Side-chain substitutions in a nanobody against an IPExxxVDY family protein

The target is an IPExxxVDY family protein from Bacteroidota, or possibly one domain of it: MQLLTLDLEDDYLLIGIHSTEEDYRLAYLLNKHLETKLIHYKHHLDFKNSDAQFPLFEFNDENNFMSYYLINNKYIQVVKTKNEGLFEGDYSTISYLIPEKKKIDYFLKIKGCNQSNFVKKLVDKLNNINQIITAYAIDPNTLKSKNHLIF

The starting binder is a nanobody (VHH) of 122 residues: AVQLQASGGGFVQPGGSLRLSCAASGFTVSTSRMNWFRQAPGKEREFVSEIKGSGGRTYYADSVKGRFTISRDNSKNTVYLQMNSLRAEDTATYYCAKPEIRGVYEPPEYYWGQGTQVTVSS

Computed backbone of the complex, before any changes:
């Protein structure tokens, strides 16, 4: 039996990161500590029937046949209100790329890694970065919104 | 058993200072990651500060940077949060917490202390 649905998207590592840093600061920290070259990706992740746009950073490590993606889990929209005779400030709404993981601020998606000890070493390294509150690996097959990570 | 006893909350005027304490038992504070979180009424619990295990590196939410200092006293197995230049928006119940790292594929579970109330009002 040929299982074509088990293509490259089933063979990636997914790390959830809790950090209060802005995405460009986190990308810089990852580049420093992981010796990556994450740069802002020219496109956002967006979805049908939603105004949410999720920024990401990309690094293609051609020497090791690996690709890294730092992806925002949150998109904050400022919604302007107009109240006659009363100043009412703007309010914000939050959209999540993976809503079942609201405590995660960023995902680090890595394609091309086949080494089991790589994920443990990576998670340990991430948790030693001062600006990362916590990081842990996620089995993508446990996510109801897994298709949002296919791009 | 891991237990955390937070204390030191109270009523204070804007610009004032308080020092919160979190006495710990069942583990050694000196090598553990320890956190402070806070929760204002009607809001979700939010991160305030962390002190990492060995080495004692610290990290703060932007809203408290420069005003709050986390520290620990290993002889008393206690973590502190020194809060200076307090503002009305700092009013919340403050919780100390210990993250428990369960494994590479596990989100951390937290052991929570009881909360201590901080009220900043003129």
């Amino acid at each position: 039996m040929q299982l074509l649905t088990l293509d490259l998207e089933d063979d990636y590592l997914l790390i959830g990161i809790h950090s209060t840093e802005e995405d460009y600061r986190l990308a810089y920290l990852l580049n420093k500590h992981l010796e990556t070259k994450l740069i802002h990706y020219k496109h956002h992740l967006d979805f049908k029937n939603s105004d949410a746009q999720f920024p990401l950073f990309e690094f293609n490590d051609e020497n090791n046949f690996m690709s890294y993606y730092l992806i925002n889990n949150k998109y904050i929209q400022v919604v302007k209100t107009k109240n006659e005779g009363l100043f009412e400030g703007d309010y914000s709404t939050i959209s999540y790329l993976i809503p079942e993981k609201k405590k995660i601020d960023y995902f680090l998606k890595i394609k091309g890694c086949n080494q089991s000890n790589f994920v443990k070493k990576l998670v340990d390294k991430l948790n030693n970065i001062n600006q990362i509150i916590t990081a842990y690996a996620i089995d993508p097959n446990t996510l109801k919104s897994k298709n949002h990570l296919i791009f | 058993a891991v237990q955390l006893q937070a204390s030191g909350g109270g009523f204070v005027q804007p610009g004032g200072s308080l020092r919160l304490s979190c006495a710990a038992s069942g583990f050694t504070v000196s090598t553990s990651r320890m956190n402070w979180f806070r929760q204002a009424p009607g809001k979700e619990r939010e991160f305030v500060s962390e002190i990492k295990g060995s080495g004692g590196r610290t990290y703060y939410a932007d809203s408290v940077k420069g005003r709050f200092t986390i520290s620990r006293d290993n002889s008393k197995n206690t973590v502190y949060l020194q809060m200076n230049s307090l503002r009305a928006e700092d009013t919340a119940t403050y919780y100390c917490a210990k993250p428990e790292i369960r494994g590479v594929y596990e989100p951390p579970e937290y052991y929570w202390g009881q909360g201590t109330q901080v009220t900043v009002s003129s």

The site centres on the target's strand residues Ile133, Thr134, Tyr136 and Ala137 and the preceding loop around Asn130. Beside them lie a helix carrying Val119, Val123 and Asn127, and a loop carrying Thr20 and Glu21. The nanobody meets this surface with its three binding loops, CDR1 to CDR3, and part of its framework. Numbering is sequential along each chain and follows no antibody scheme.

The structures and binding effects described here are all computed, and none is an experimental finding. Each variant is made from the best design so far, called the parent, and compared with it.

1. The first variant combines Thr58 to Leu in CDR2 with Pro108 to Phe in CDR3. In the parent, the backbone of Thr58 hydrogen-bonds to target Asn130, and Pro108 rests against target Thr134 and Tyr136. For this pair, the model expects binding to fall. The variant cannot be placed reliably on the target, so its contacts are unknown. A phenyl ring may be too large for the space proline fills, but either substitution could be responsible.

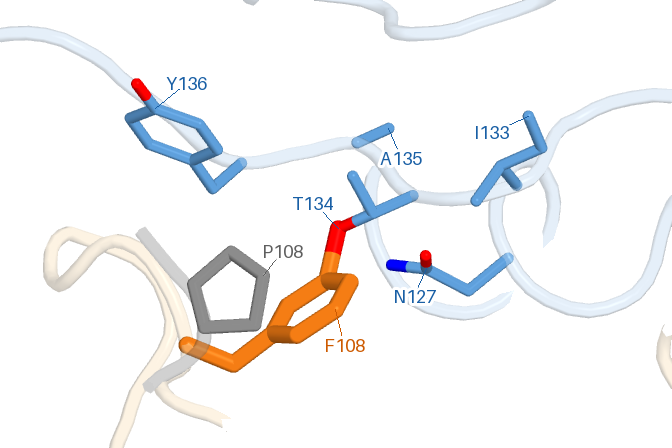
Pro108 to Phe near target Thr134 and Tyr136, with the old side chain in gray, the new one in orange and target residues in blue. Here and below, any dashes link polar atoms that lie close in one sampled model; only those that persist from model to model count as bonds in the text.

2. The substitution is Tyr105 to Val in CDR3, where the tyrosine lies against target Ala137 and Ile138. After this change, the binder likely binds far more loosely. No dependable model of the complex emerges. Valine is hydrophobic but short, and probably cannot cover the surface that the aromatic ring reaches.

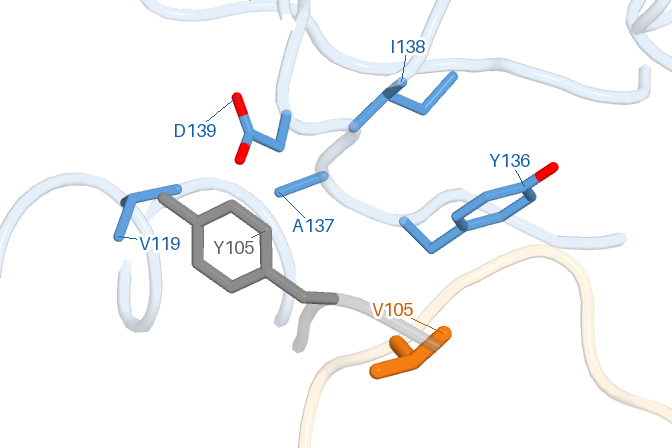
Tyr105 to Val, laid onto the parent's pose, near target Ala137 and Ile138.

3. Next comes Pro107 to Leu, at a CDR3 position that packs against target Tyr136. This variant is predicted to bind much less tightly than the parent, and its position on the target is uncertain. Proline both restrains a backbone and sits well against aromatic rings, and leucine may fit this spot awkwardly, but one replacement cannot establish that proline itself is required.

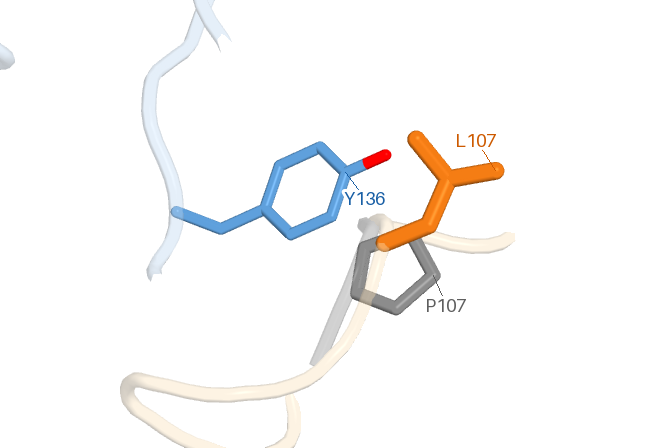
Pro107 to Leu beside target Tyr136.

4. Glu106 to Phe changes a CDR3 residue that only grazes target Tyr136. For this variant, the predicted affinity declines. One might imagine the two aromatic rings stacking, but there is no trustworthy structure to support that. The substitution may simply put a hydrophobic ring where a charged group was comfortable in water.

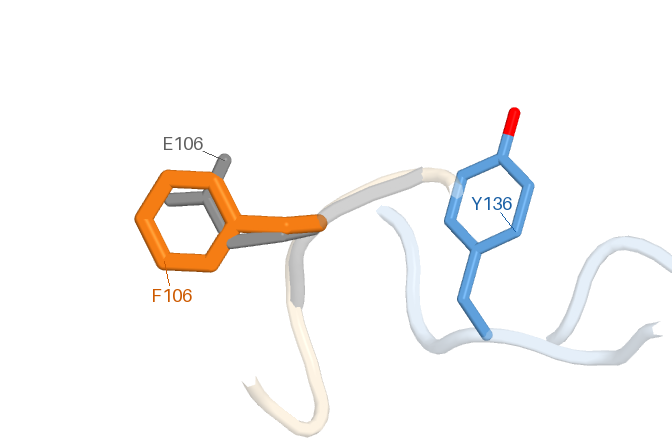
Glu106 to Phe beside target Tyr136.

5. This variant pairs Arg57 to Ser in CDR2 with Glu106 to Tyr. Arg57 leans on target Asn130, while Glu106 lies at the edge of target Tyr136. Modelled binding trails that of the parent, and the bound arrangement is unresolved. Variant 4 casts suspicion on an aromatic residue at 106, although this pair alone cannot separate the two effects.

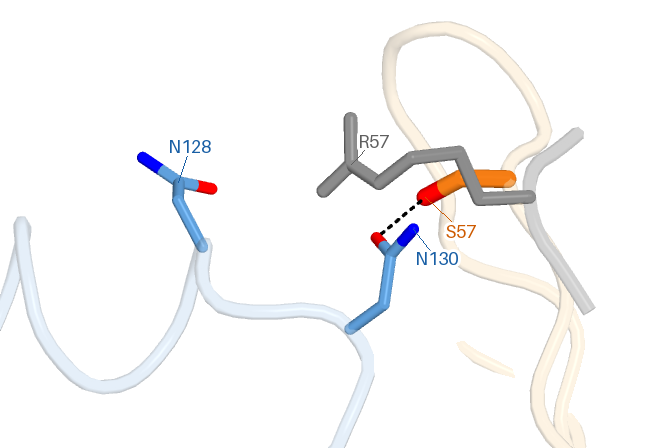
Arg57 to Ser near target Asn128 and Asn130.

6. Glu50 to Arg in CDR2 comes together with Pro107 to Leu. Glu50 makes only marginal contact with target Ile132 and Ile133, and Pro107 sits against target Tyr136. Set against the parent, the variant's predicted binding is judged far worse. Its contacts cannot be assigned with confidence. Leu107 alone gives a large loss in variant 3, so we learn little about the charge reversal at 50.

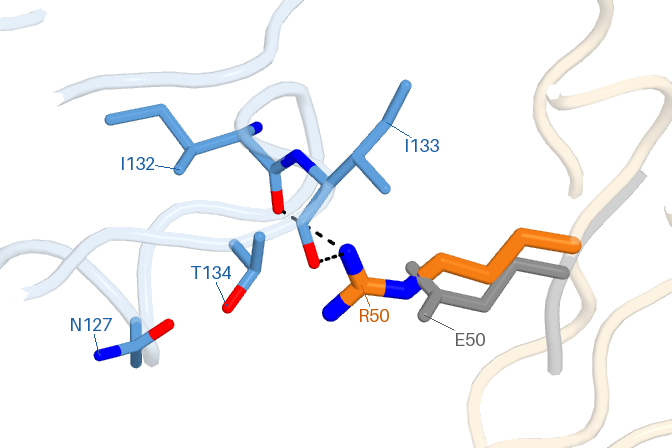
Glu50 to Arg near target Asn127, Ile132, Ile133 and Thr134.

7. Tyr59 to Trp alters a CDR2 residue that hydrogen-bonds to target Thr20 and Glu21 and packs against target Gln131 and Ile133. Here the model expects binding to fall sharply, and it settles on no reliable placement. Tryptophan is still aromatic, but it lacks the hydroxyl and is wider, so it probably cannot serve both the polar and the packing partners.

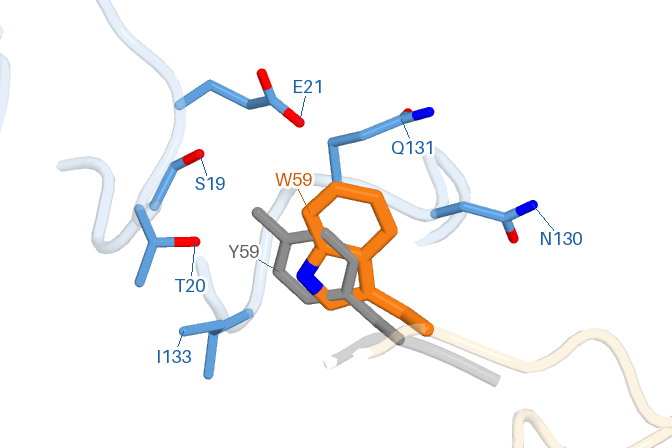
Tyr59 to Trp among target Thr20, Glu21, Gln131 and Ile133.

8. Arg57 to Ser now appears alone, replacing the long, charged side chain that lies against target Asn130. After this substitution, the binder likely binds tighter, and the variant becomes the parent. Serine only brushes Asn130 in this model, so the contacts do not explain the gain. Perhaps a small polar residue is easier to accommodate than a flexible arginine. The result also points to Tyr106 as the liability in variant 5, where it masked a useful substitution.

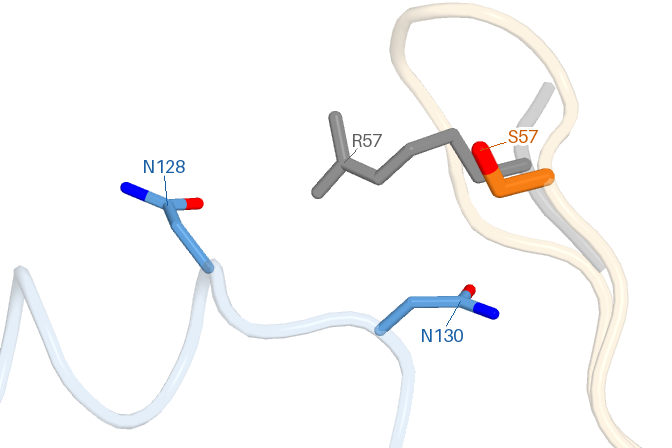
Arg57 to Ser beside target Asn128 and Asn130.

9. Glu106 to Met and Pro107 to Leu change adjacent CDR3 residues. In the parent, Glu106 lightly touches target Tyr136 and Ala137, and Pro107 packs against that same tyrosine. The variant is predicted to bind less tightly than the parent. Met106 skims Tyr136 and Leu107 still packs against it, so the contacts offer no clear cause. Leu107 is a plausible culprit given variant 3, since keeping a contact need not mean keeping a good fit.

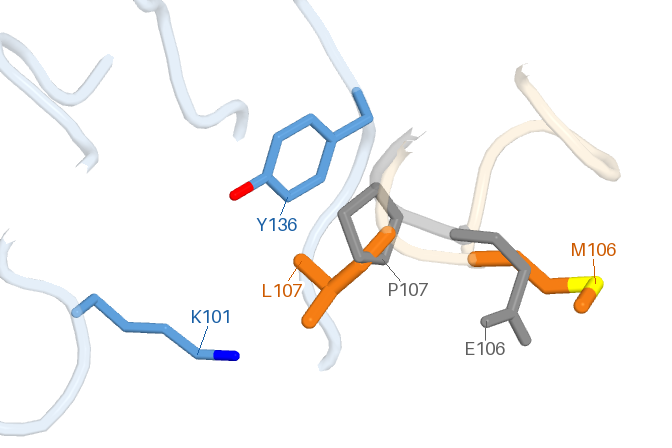
Pro107 to Leu and Glu106 to Met with target Lys101 and Tyr136.

10. This variant carries Ser57 to Ile and Thr58 to His. Both residues face target Asn130, Ser57 with a faint contact and Thr58 with a hydrogen bond from its backbone. For the pair, the computed affinity declines. Ile57 now packs against Asn130, but His58 has no lasting contact with the target. Hydrophobic packing on a polar amide may be a poor exchange for a hydrogen bond, though neither substitution is tested alone.

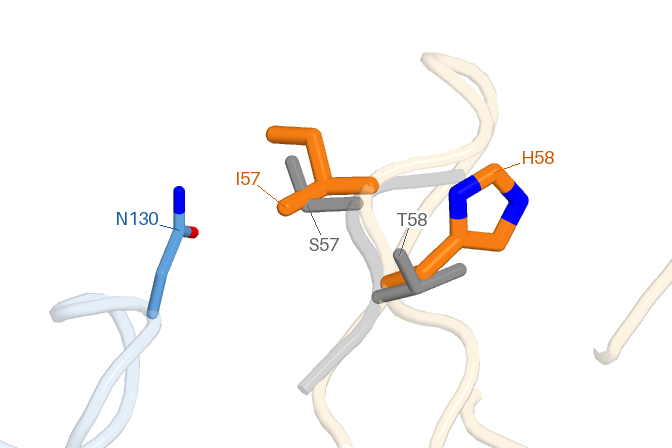
Ser57 to Ile and Thr58 to His beside target Asn130.

11. Lys52 to Asn in CDR2 is combined with Tyr110 to Asn in CDR3. Lys52 hydrogen-bonds to the backbone of target Asn127 and Ile132 and lies along Asn130, whereas Tyr110 scarcely reaches target Ile133. Predicted binding trails far behind that of the parent, with no well-defined complex. Asparagine is probably too short to reach the carbonyl oxygens that accept lysine's hydrogen bonds, although losing Tyr110 may also matter.

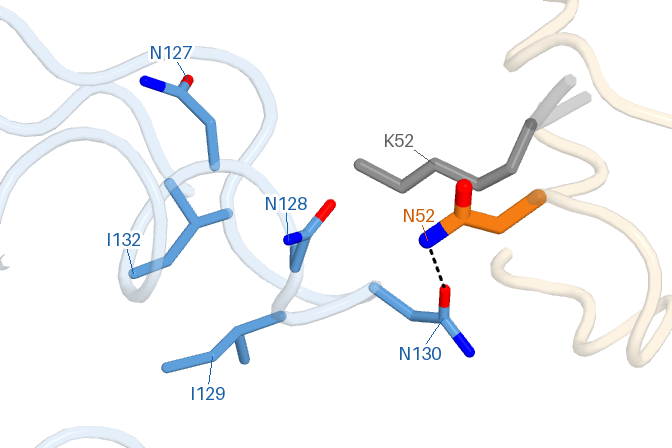
Lys52 to Asn near target Asn127, Asn130 and Ile132.

12. Arg33 to Gln in CDR1 comes with Glu109 to Lys in CDR3. In the current parent, Arg33 hydrogen-bonds to the backbone of target Asn127 and Ile133, while Glu109 has no consistent partner on the target. The variant's modelled binding is judged better than the parent's, and both substitutions carry forward. Gln33 keeps the bond to Ile133, and Lys109 likewise makes no steady contact. Elsewhere, binder Phe47 gains packing against target Thr20, and binder Tyr59 loses its packing against Ile133. A neutral amide may supply the backbone bond without the cost of burying a charge, but the charge reversal at 109 could also contribute.

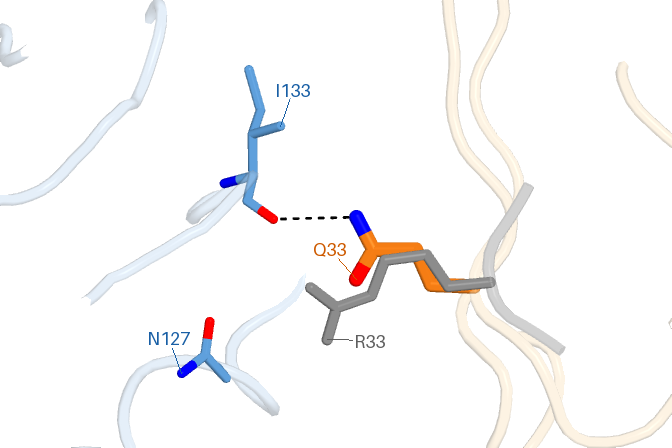
Arg33 to Gln near target Asn127 and Ile133.

13. Pro99 to Ile changes the base of CDR3, where proline just reaches target Thr134. For this substitution, the model expects binding to rise, and the variant becomes the parent. Ile99 itself only grazes target Ile133 and Thr134. However, binder Ile101 now packs against target Asn127 and Thr134, and binder Tyr110 hydrogen-bonds to target His18. The benefit therefore seems indirect: removing proline's backbone restraint may let the loop settle more closely onto the target.

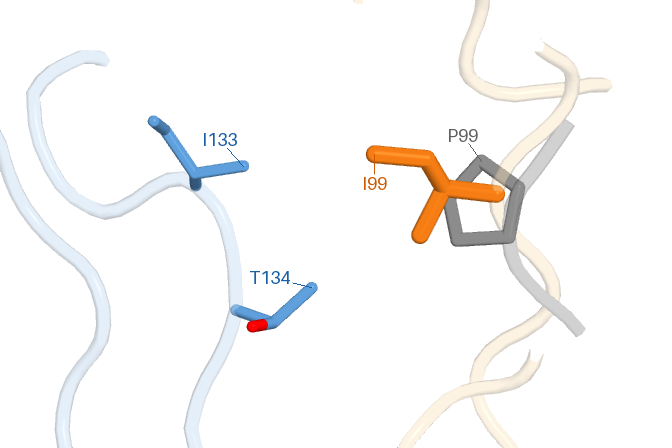
Pro99 to Ile near target Ile133 and Thr134.

14. Tyr105 to Val is tested in this newer parent, where the ring still lies against target Ala137 and Ile138. After the substitution, the binder likely binds far more loosely. Val105 makes only glancing contact with target Tyr136 and Ala137. Binder Tyr110 gains packing against target His18 and a hydrogen bond to Thr134, apparently without compensating. Together with variant 2, this suggests that position 105 needs more reach than valine offers.

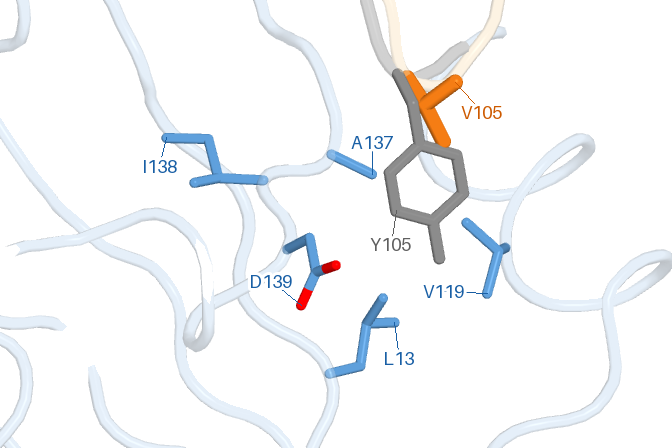
Tyr105 to Val among target Leu13, Val119, Ala137 and Ile138.

15. Lys52 to Leu replaces the residue that bonds to the backbone of target Asn127 and Ile132 and packs against Asn130. This variant is predicted to bind much less tightly than the parent. Leu52 holds no stable contact with the target. Binder Ser57 also loses the hydrogen bond it makes to Asn130 in this parent, and binder Tyr59 and Ile101 lose packing against target Glu21 and Thr134, respectively. Tyr110 gains the same contacts as in variant 14. As variant 11 also suggests, lysine's long reach and terminal amino group probably anchor this region.

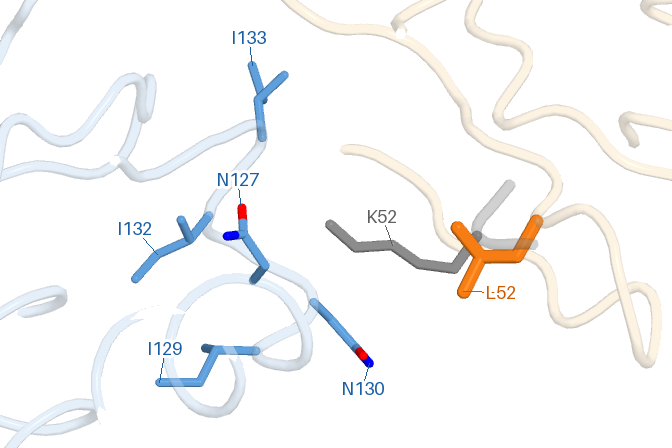
Lys52 to Leu near target Asn127, Asn130 and Ile132.

16. Pro107 to Met changes the CDR3 residue resting on target Tyr136. Its predicted binding is judged about equivalent to that of the parent, which is retained. Met107 still packs against Tyr136. Binder Tyr110 adds contacts with target His18 and Thr134, while binder Tyr59 loses packing against target Glu21. Proline thus appears replaceable here. Unbranched methionine may adapt to the ring better than leucine does, although the two are tested in different parents.

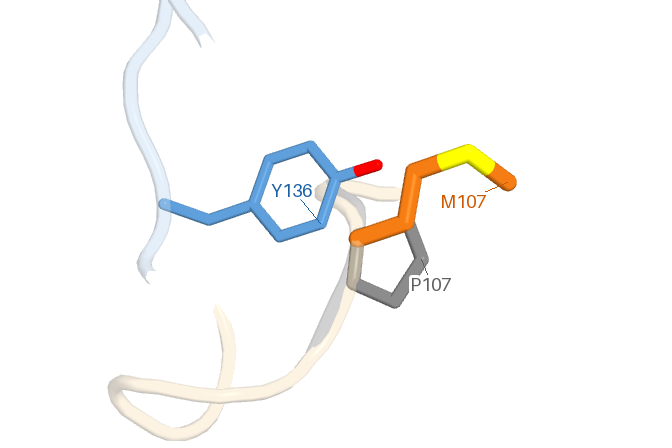
Pro107 to Met beside target Tyr136.

The best design overall is variant 13, which carries Arg33 to Gln, Arg57 to Ser, Pro99 to Ile and Glu109 to Lys. It is predicted to bind far better than the start, and its interface is modelled with confidence. Its sequence is: AVQLQASGGGFVQPGGSLRLSCAASGFTVSTSQMNWFRQAPGKEREFVSEIKGSGGSTYYADSVKGRFTISRDNSKNTVYLQMNSLRAEDTATYYCAKIEIRGVYEPPKYYWGQGTQVTVSS

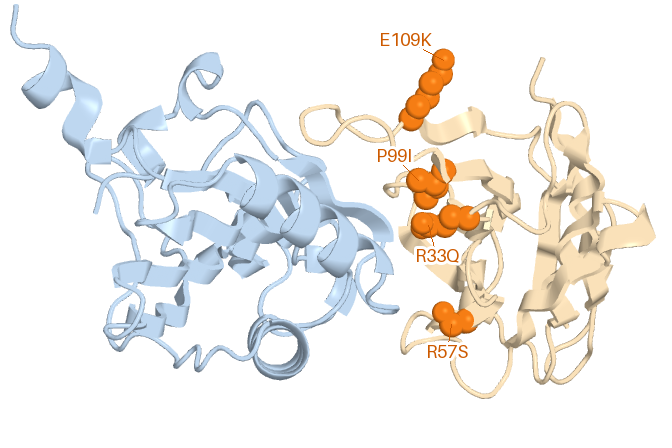
The whole final complex, with the target in pale blue, the binder in pale orange and the side chains that differ from the start as orange spheres.

The predictions favor a binder that offers hydrogen bonds to this target's exposed backbone. Lys52 reaches target Asn127 and Ile132, Gln33 bonds to Ile133, and Val104 pairs backbone to backbone with Ala137 while packing against the target helix. Nearby, they favor a small polar serine at 57 beside target Asn130, and a tyrosine at 59 to bond with target Glu21. In the framework, Phe47 covers target Thr20 and Ile133, and Asp62 forms a salt bridge with target Arg25, although these two, like Val104, are never varied.

In CDR3, the predictions favor close packing: Tyr105 against target Ala137 and Ile138, proline or methionine at 107 and proline at 108 against target Tyr136, and isoleucine at 99, which seems to help Ile101 and Tyr110 engage. They argue against shorter, uncharged residues at 52, tryptophan at 59, valine at 105, aromatic rings at 106 and leucine at 107. Bulkier residues at 58 and 108 also look unpromising, but that evidence comes only from paired substitutions.